# Designing an antibody Fv against a Micrococcales response regulator

The starting design is an antibody Fv that sits across a helix and a neighbouring strand of its target, a two-component system response regulator from Micrococcales. No structure or outcome here is measured: all come from comparing computer-predicted interfaces.

Target: MADREVELTAREFALLEAFVEHPEQVLSREQLLGMVWDMDFDPGSNVVDVFVRSLRSKIGSERIVTVRGVGYRLRG

Starting design: VH: EVQLQQSGTVLARPGASVKMSCEASGYDTYNRWIHWVKQRPGQGLEWIGAILRIVRVRSYIQKFKGKAKLTAVTSTTSVYMELSSLTNEDSAVYYCTLQVGLGVLHYWGQGTLVTVSA VL: EIVLTQSPVTLSVTPGDSVSLSCRASRDIENLLHWFQQTSHESPRLLIKYASTLVSGIPSRFSGSGSGTDFTLSINSVETEDFGMYFCQQGFDLPLTFGGGTKLEIK

This is the structural model for those sequences.
């Protein structure tokens, strides 16, 4: 597997931390909004999806799995 | 009980390289950031970089890019830091530390003293 | 990178005094500010995480407060084992950064 040197923004770092604190667990968009953006409501934006896409481009798309209809999971 | 065991004191000449180790026990570190921190006498604490093994990524502060190289062995809990082109400015204690929580450097190794003598 | 400014640089007290140490961040870091103690010849020891959460095993005379940019570590009735260095550390963004430290010394 290729190793990567990364430059993470604060929100990308927080998103990755949310996943590492919950290994192998599927986290919904609502859970991620609460953990990373401290939101208890859905603002109607795709902010979670945008940051997941950005994080995937930095750490490898295979590392974050989309679980359709449920959310996202860090692959162990 | 969580322990981070670091390799022993290094005496080195200017221009040489050193590779030091950090081995965790009592905690599964595969999905945790391992950070490295430099402390010169009277200089405080300086973050060097970190490695996250589950996704095989590394991050360094700009000052240490090209100076420090973090590696890990897939089959063990060991993480390594190599410092290259040593100068007197590299003489310091180097800590590895395990992150548990949001940016919380919770567990610390005992430190590795590196002395570069001119 | 996020700069943490600690004050005072040195604080001289008698055991039994109560003290407060300040840490100011160069930007809003929410509550992601952590406090460490370092005594001579030892690794840093985590005291407070998330600005105000006391770490298990740390004496209750230690407490933390603040959010955003201004944070305080308080020690109620300083004991002789408390003398040493105190550092704040932000966990908000990489690179992680530390304050310059406050030395707590006996008067």
């Amino acid at each position: 597997m290729a190793d990567r040197e990364v430059e993470l923004t604060a929100r990308e770092f927080a998103l990755l931390e949310a996943f590492v604190e919950h290994p192998e667990q599927v986290l919904s968009r609502e859970q991620l909004l609460g953990m990373v953006w401290d939101m208890d409501f859905d603002p109607g934006s795709n902010v979670v999806d945008v940051f997941v896409r950005s994080l995937r481009s930095k750490i490898g798309s295979e590392r974050i799995v989309t679980v359709r209809g449920v959310g996202y999971r860090l692959r162990g | 009980e969580v322990q981070l065991q670091q390799s022993g004191t290094v005496l080195a000449r200017p221009g040489a390289s050193v590779k030091m180790s950090c081995e965790a026990s009592g905690y599964d570190t595969y999905n945790r950031w391992i950070h490295w921190v430099k402390q010169r006498p009277g200089q405080g604490l300086e973050w060097i970089g970190a490695i996250l093994r589950i996704v095989r990524v590394r991050s360094y502060i700009q000052k240490f890019k090209g100076k420090a190289k973090l590696t890990a062995v897939t089959s063990t809990t060991s993480v390594y830091m190599e410092l290259s082109s040593l100068t007197n400015e590299d003489s310091a204690v180097y800590y590895c530390t395990l992150q548990v929580g949001l940016g919380v450097l919770h567990y610390w190794g005992q430190g590795t003293l590196v002395t570069v003598s001119a | 990178e996020i700069v943490l400014t600690q004050s005072p640089v040195t604080l001289s007290v008698t055991p039994g005094d109560s003290v407060s140490l300040s840490c100011r961040a160069s930007r809003d870091i929410e509550n992601l500010l952590h406090w460490f103690q370092q005594t001579s010849h030892e690794s840093p020891r985590l005291l407070i995480k998330y600005a105000s959460t006391l770490v298990s095993g740390i004496p209750s005379r230690f407490s933390g407060s603040g959010s955003g940019t201004d944070f305080t570590l308080s020690i109620n009735s300083v004991e002789t084992e408390d003398f040493g260095m105190y550092f704040c550390q932000q966990g908000f963004d990489l690179p992680l950064t530390f304050g310059g430290g406050t030395k707590l010394e006996i008067k």

Binder residues are tagged HC (heavy chain) or LC (light chain) and numbered sequentially along each chain, not by an antibody scheme. Untagged residues belong to the target.

CDR-H2 runs along the target's strand, pairing backbone to backbone with R4 and V6. On the helix, HC W33 and LC L94 meet F13, HC L52 rests against L16 and V20, and CDR-H3 hydrogen-bonds to E17. Salt bridges join HC R58 to D3, HC K65 to E5 and E7, HC R32 to E21, and LC E30 to R11. Each mutant is made from, and compared with, the current lead, initially this design.

1. What do LC F92->Y and LC D93->T do in CDR-L3? The mutant ranks higher and becomes the current lead. Both positions still lie against target A10, and threonine keeps the aspartate's hydrogen bond to its backbone. Removing a charge beside a small nonpolar residue may help, but this mutant cannot separate the edits.

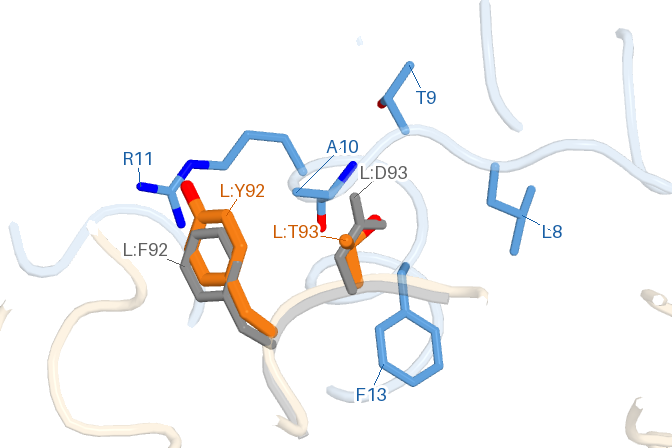
LC F92->Y and LC D93->T near target T9, A10 and R11, with old side chains gray, new ones orange and target residues blue. Throughout, dashed lines are the polar contacts of just the one model drawn; the description keeps to bonds found in a majority of the models.

2. How does HC V57->Y fare in CDR-H2? It ranks far lower. Valine nestles against target V6 and I59, whereas the tyrosine mutant has no reliable placement on the target. A large polar-tipped ring is probably too much for this aliphatic patch.

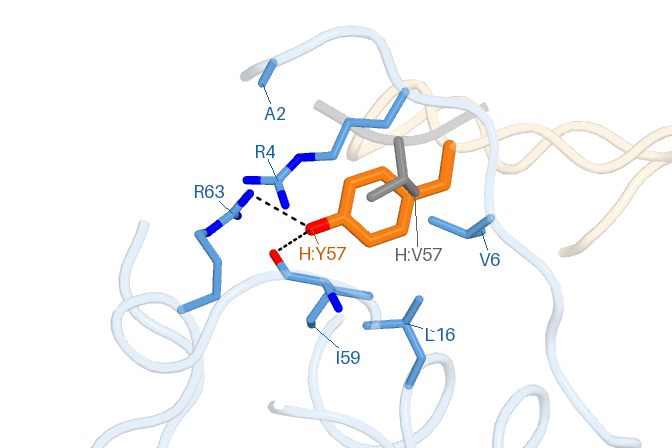
HC V57->Y with target V6, L16 and I59.

3. What follows from LC G91->T in CDR-L3? Predicted binding weakens sharply. Glycine only grazes target F13, yet with threonine the Fv finds no dependable pose. The loop may need glycine's small size or backbone freedom.

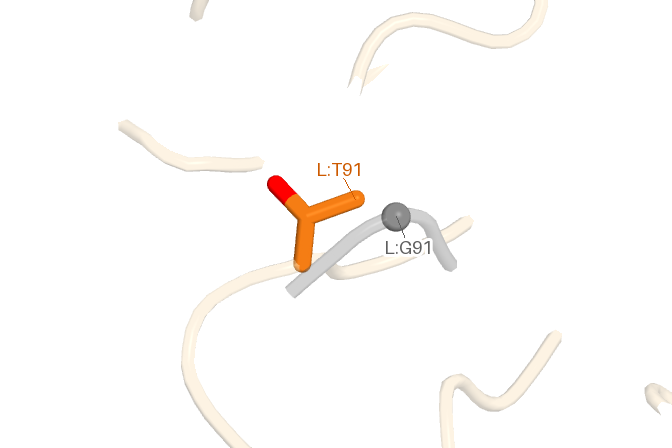
LC G91->T, with no target residue close enough to draw.

4. And LC L94->F, further along that loop? This mutant ranks much lower. Leucine lies against target F13, and with phenylalanine the complex becomes uncertain. Both are hydrophobic, so the likely problem is the rigid ring's size or shape.

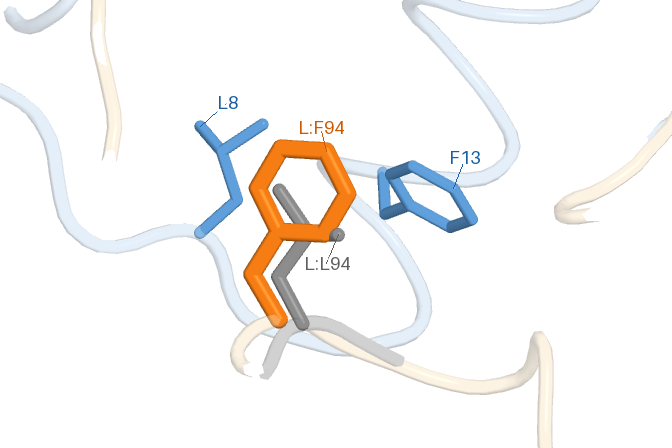
LC L94->F beside target L8 and F13.

5. What happens when HC L52->D is paired with LC T93->L? The ranking falls steeply, and no trustworthy pose emerges. HC D52 brings a charge to where leucine covered target L16 and V20, while LC L93 lacks the hydroxyl for bonding to the A10 backbone. Either edit could be responsible.

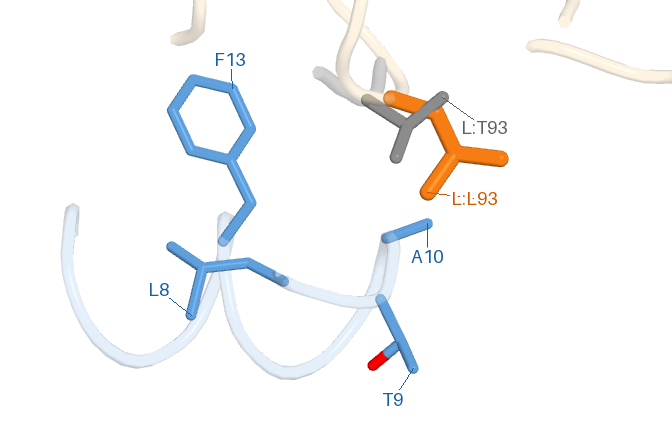
LC T93->L laid onto the earlier design's pose, near target T9 and A10.

6. How do HC V57->I and HC R58->K compare in CDR-H2? They rank about level, so the current lead stays. Isoleucine keeps valine's contacts with target V6 and I59. Lysine preserves the backbone pairing with R4 and V6 and still touches D3, but without the salt bridge. Contacts from HC L52 to V20 and HC I54 to L74 also go. These conservative edits seem tolerated together.

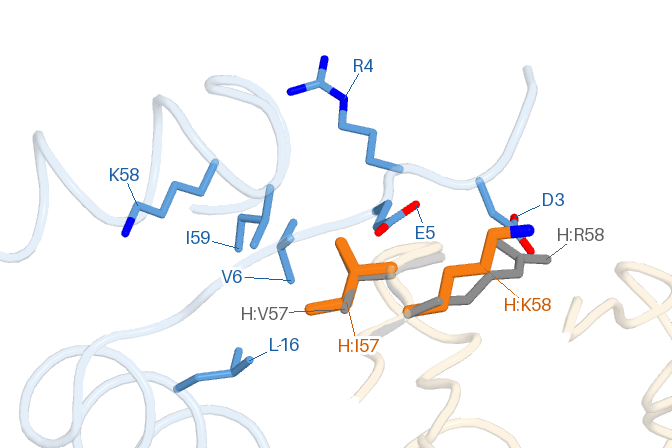
HC V57->I and HC R58->K near target D3, R4, V6 and I59.

7. What about HC S59->K, also in CDR-H2? It is predicted to weaken binding greatly. Serine hydrogen-bonds to the backbone of target V6, and the lysine mutant cannot be placed with confidence. A short hydroxyl side chain probably fits beside the strand where a long charged one cannot.

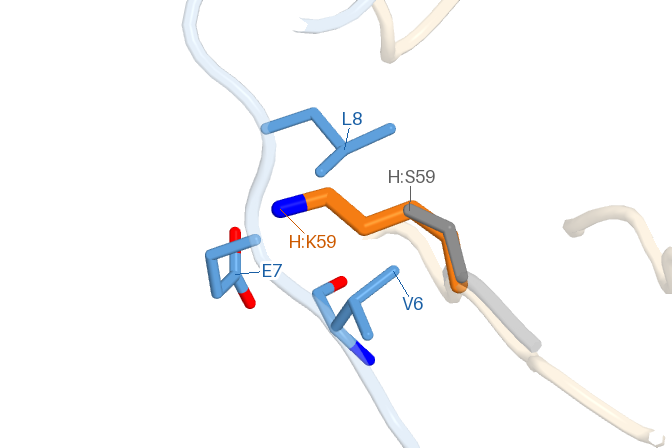
HC S59->K laid onto the earlier design's pose, beside target V6, E7 and L8.

8. Where does LC L94->V rank? It ranks far below the current lead, with no convincing pose. Valine may be too short to reach target F13 as leucine does. Since phenylalanine also fares badly, the site seems to select for leucine's shape as well as its hydrophobicity.

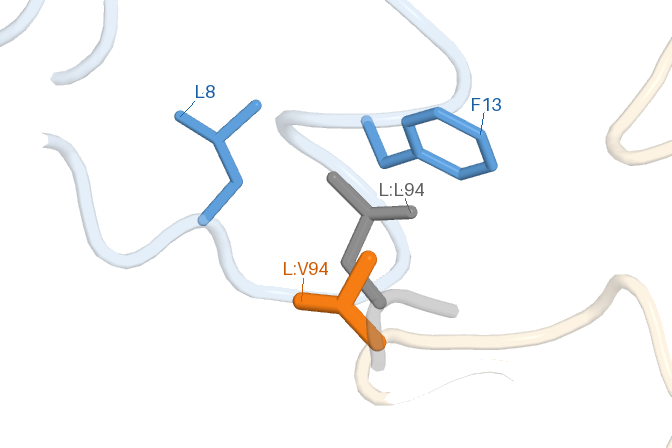
LC L94->V laid onto the earlier design's pose, near target L8 and F13.

9. What does LC G91->W do? This mutant ranks far lower. Tryptophan could in principle turn glycine's glancing contact with target F13 into ring stacking, but the prediction settles on no clear arrangement. There is probably too little room.

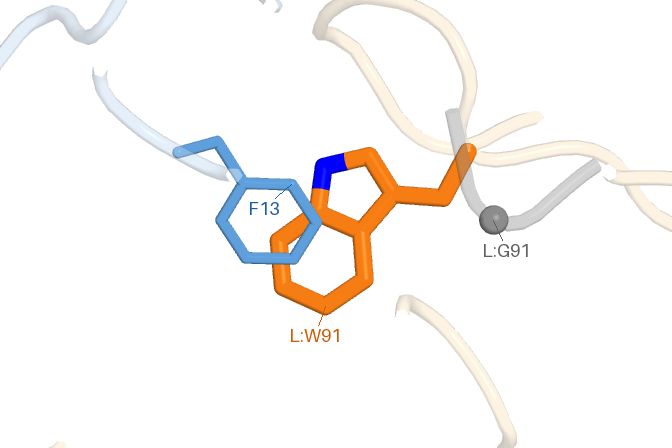
LC G91->W laid onto the earlier design's pose, with target F13.

10. How does LC G91->K turn out? It ranks lower. Lysine reaches target F13 and forms a salt bridge with E17, but the Fv shifts. Some heavy-chain contacts appear, while hydrogen bonds from HC N31 to V20 and HC W33 to E17 disappear. Flexible lysine seems easier to accommodate than threonine or tryptophan, though none matches glycine.

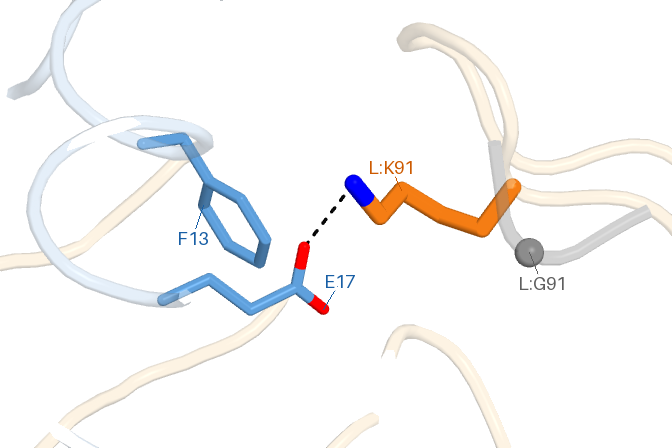
LC G91->K near target F13 and E17, with the old binder laid onto the new pose.

11. What comes of LC P95->L in CDR-L3? It is predicted to strengthen binding greatly and becomes the current lead. Proline makes no lasting target contact, whereas leucine leans on target E7. Elsewhere, HC V55 gains a backbone hydrogen bond to R63 and contact with L74, and HC L102 meets F13, although HC W33 loses its bond to E17. Besides adding reach, replacing proline may free the loop to seat better.

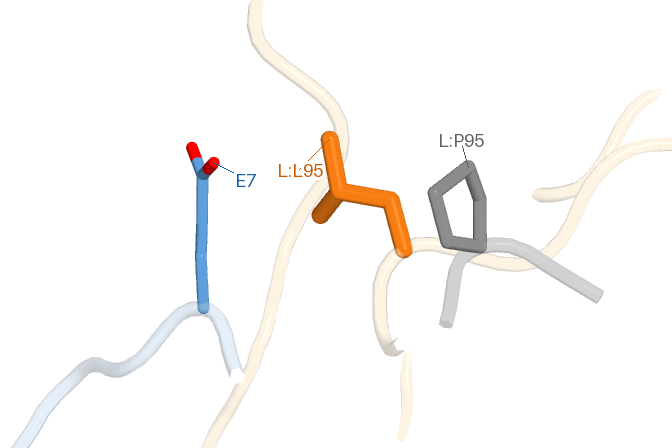
LC P95->L beside target E7.

12. What is the effect of HC N31->Q, in CDR-H1, with LC T93->V? The pair ranks lower. The longer glutamine touches target P23 but loses asparagine's hydrogen bond to the V20 backbone. Valine keeps the contacts that threonine now makes with T9 and A10. The HC V55 bond to R63 and HC L102 contact with F13 also vanish. Lost hydrogen bonding is a plausible cause, but neither edit is tested alone.

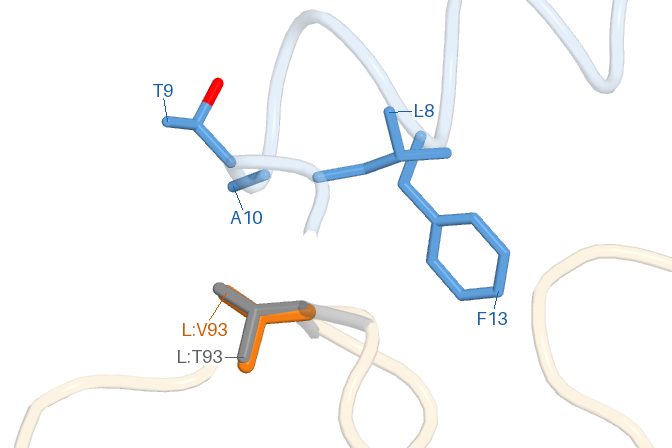
LC T93->V near target T9 and A10.

13. How does LC L96->Y fare in CDR-L3? Its ranking is much lower. Tyrosine trades leucine's contact with target F13 for a hydrogen bond to E17, and the pose moves. Despite some new contacts, HC N31 lets go of V20, and HC I54 leaves L74 and G76. The new bond apparently cannot repay the disturbed fit.

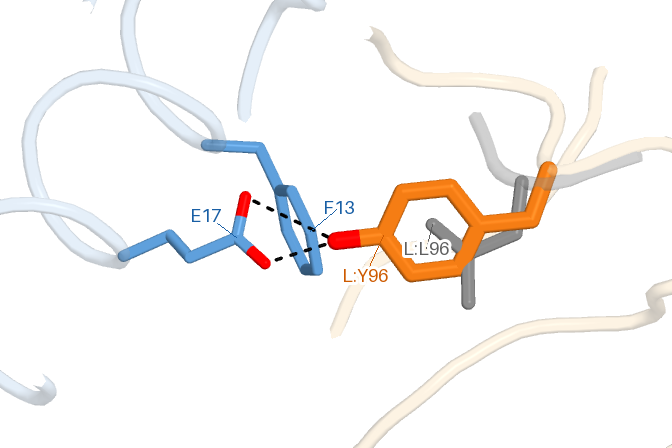
LC L96->Y near target F13 and E17, with the old binder laid onto the new pose.

14. What about HC L102->S in CDR-H3? Predicted binding is essentially unchanged, and the current lead stays. Leucine covers target F13, A14 and E17, while serine only brushes E17, and CDR-L3 loses contacts with E7, L8 and T9. A new hydrogen bond from the HC G103 backbone to E17 may compensate. The large side chain appears dispensable.

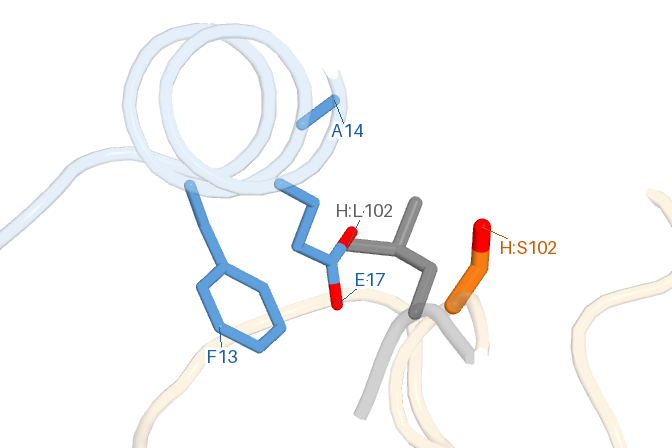
HC L102->S with target F13, A14 and E17.

15. What happens when LC Y92->F restores the starting residue? The mutant ranks about the same and is not kept. Either ring rests on target A10, so the hydroxyl seems unimportant. This points to LC D93->T as the source of the first mutant's gain, although the surrounding loop has since changed.

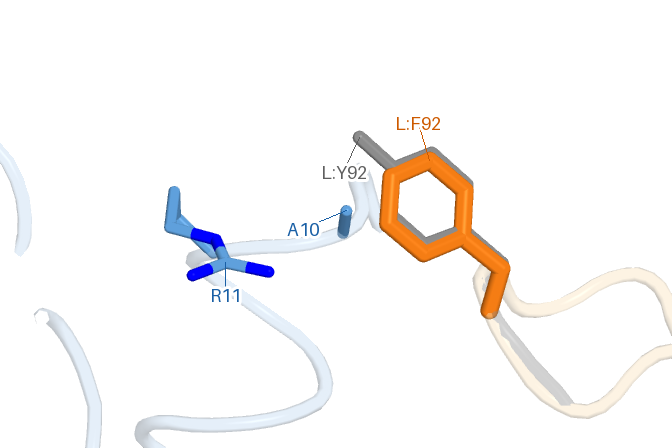
LC Y92->F beside target A10 and R11.

16. How do HC R56->N in CDR-H2 and HC G103->S in CDR-H3 do together? They are predicted to weaken binding substantially. Asparagine removes a positive charge near target R63 and keeps the D3 contact and R4 backbone pairing. Serine, like glycine, just skims F13. The losses lie elsewhere: HC V55 gives up L74 and its bond to R63, and HC L52 leaves V20. Either edit might disturb how the loops sit.

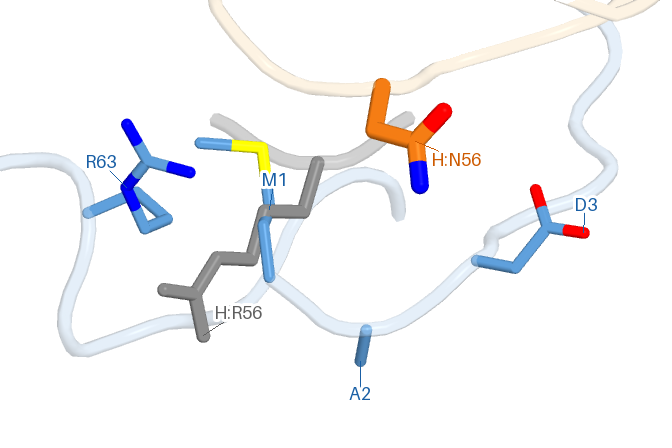
HC R56->N near target M1, D3 and R63.

17. What does LC L32->M do in CDR-L1? It ranks higher and is carried forward as the current lead. Neither side chain touches the target consistently, and HC L52 loses its contact with target V20. The contacts do not explain the gain.

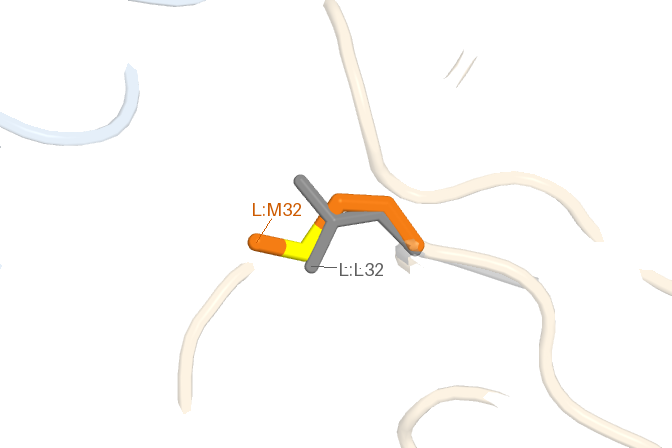
LC L32->M, with no target residue near enough to draw.

18. Where does HC L52->A rank? It comes out far lower. Leucine sits against target L16, which alanine no longer reaches. HC W33 and HC V55 pick up contact with L16, but HC V55 loses R63 and HC I54 loses G76. Leucine's bulk probably braces CDR-H2, which also fits the poor result of the mutant containing HC L52->D.

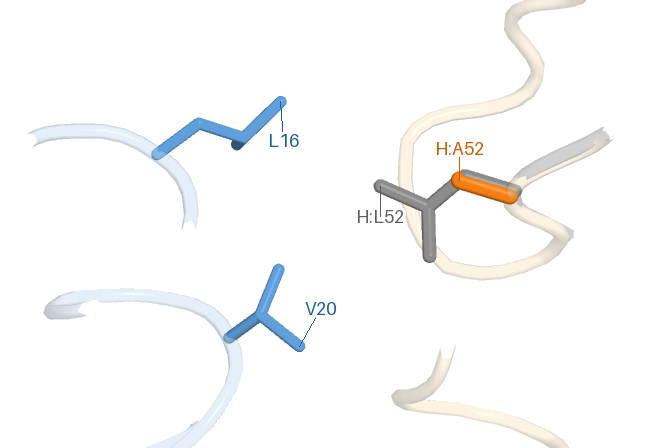
HC L52->A with target L16 and V20.

The best design overall is mutant 17, carrying LC L32->M, LC F92->Y, LC D93->T and LC P95->L with the heavy chain unchanged. It ranks far higher than the start, and its interface is confidently predicted.

Final design: VH: EVQLQQSGTVLARPGASVKMSCEASGYDTYNRWIHWVKQRPGQGLEWIGAILRIVRVRSYIQKFKGKAKLTAVTSTTSVYMELSSLTNEDSAVYYCTLQVGLGVLHYWGQGTLVTVSA VL: EIVLTQSPVTLSVTPGDSVSLSCRASRDIENMLHWFQQTSHESPRLLIKYASTLVSGIPSRFSGSGSGTDFTLSINSVETEDFGMYFCQQGYTLLLTFGGGTKLEIK

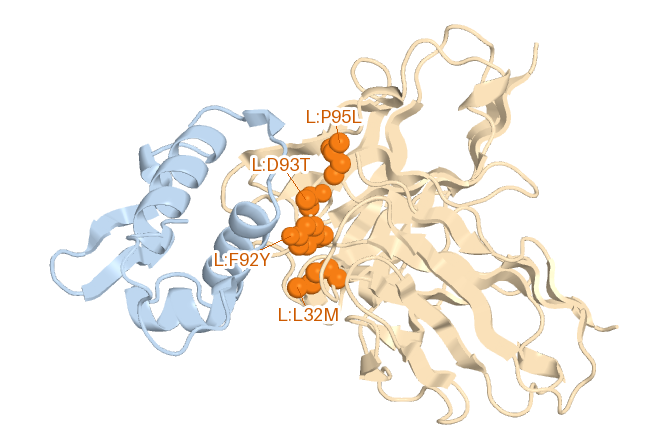
The whole final complex, with the target pale blue, the binder pale orange and side chains that differ from the start as orange spheres.

Against this target, the predictions favor aliphatic side chains of well-matched size: LC L94 and LC L96 on target F13, HC L52 on L16, and valine, or perhaps isoleucine, at HC 57 on V6 and I59. They favor leucine over proline at LC 95, beside E7, and probably threonine over aspartate at LC 93, beside A10. Methionine is preferred to leucine at LC 32 for unclear reasons.

The best-ranked design also keeps CDR-H2 paired with the target's strand, and the short polar HC S59 and HC N31 bonded to the backbones of V6 and V20. Its salt bridges to D3, E5, E7 and R11 remain, though the one to D3 appears expendable. LC 92 accepts tyrosine or phenylalanine, and HC 102 tolerates serine.

The predictions argue against replacing LC G91, putting aromatic rings at HC 57, LC 94 or LC 96, shrinking HC L52 or LC L94, and placing lysine at HC 59. They also disfavor reaching for target E17 with a new polar side chain at the cost of shifting the pose.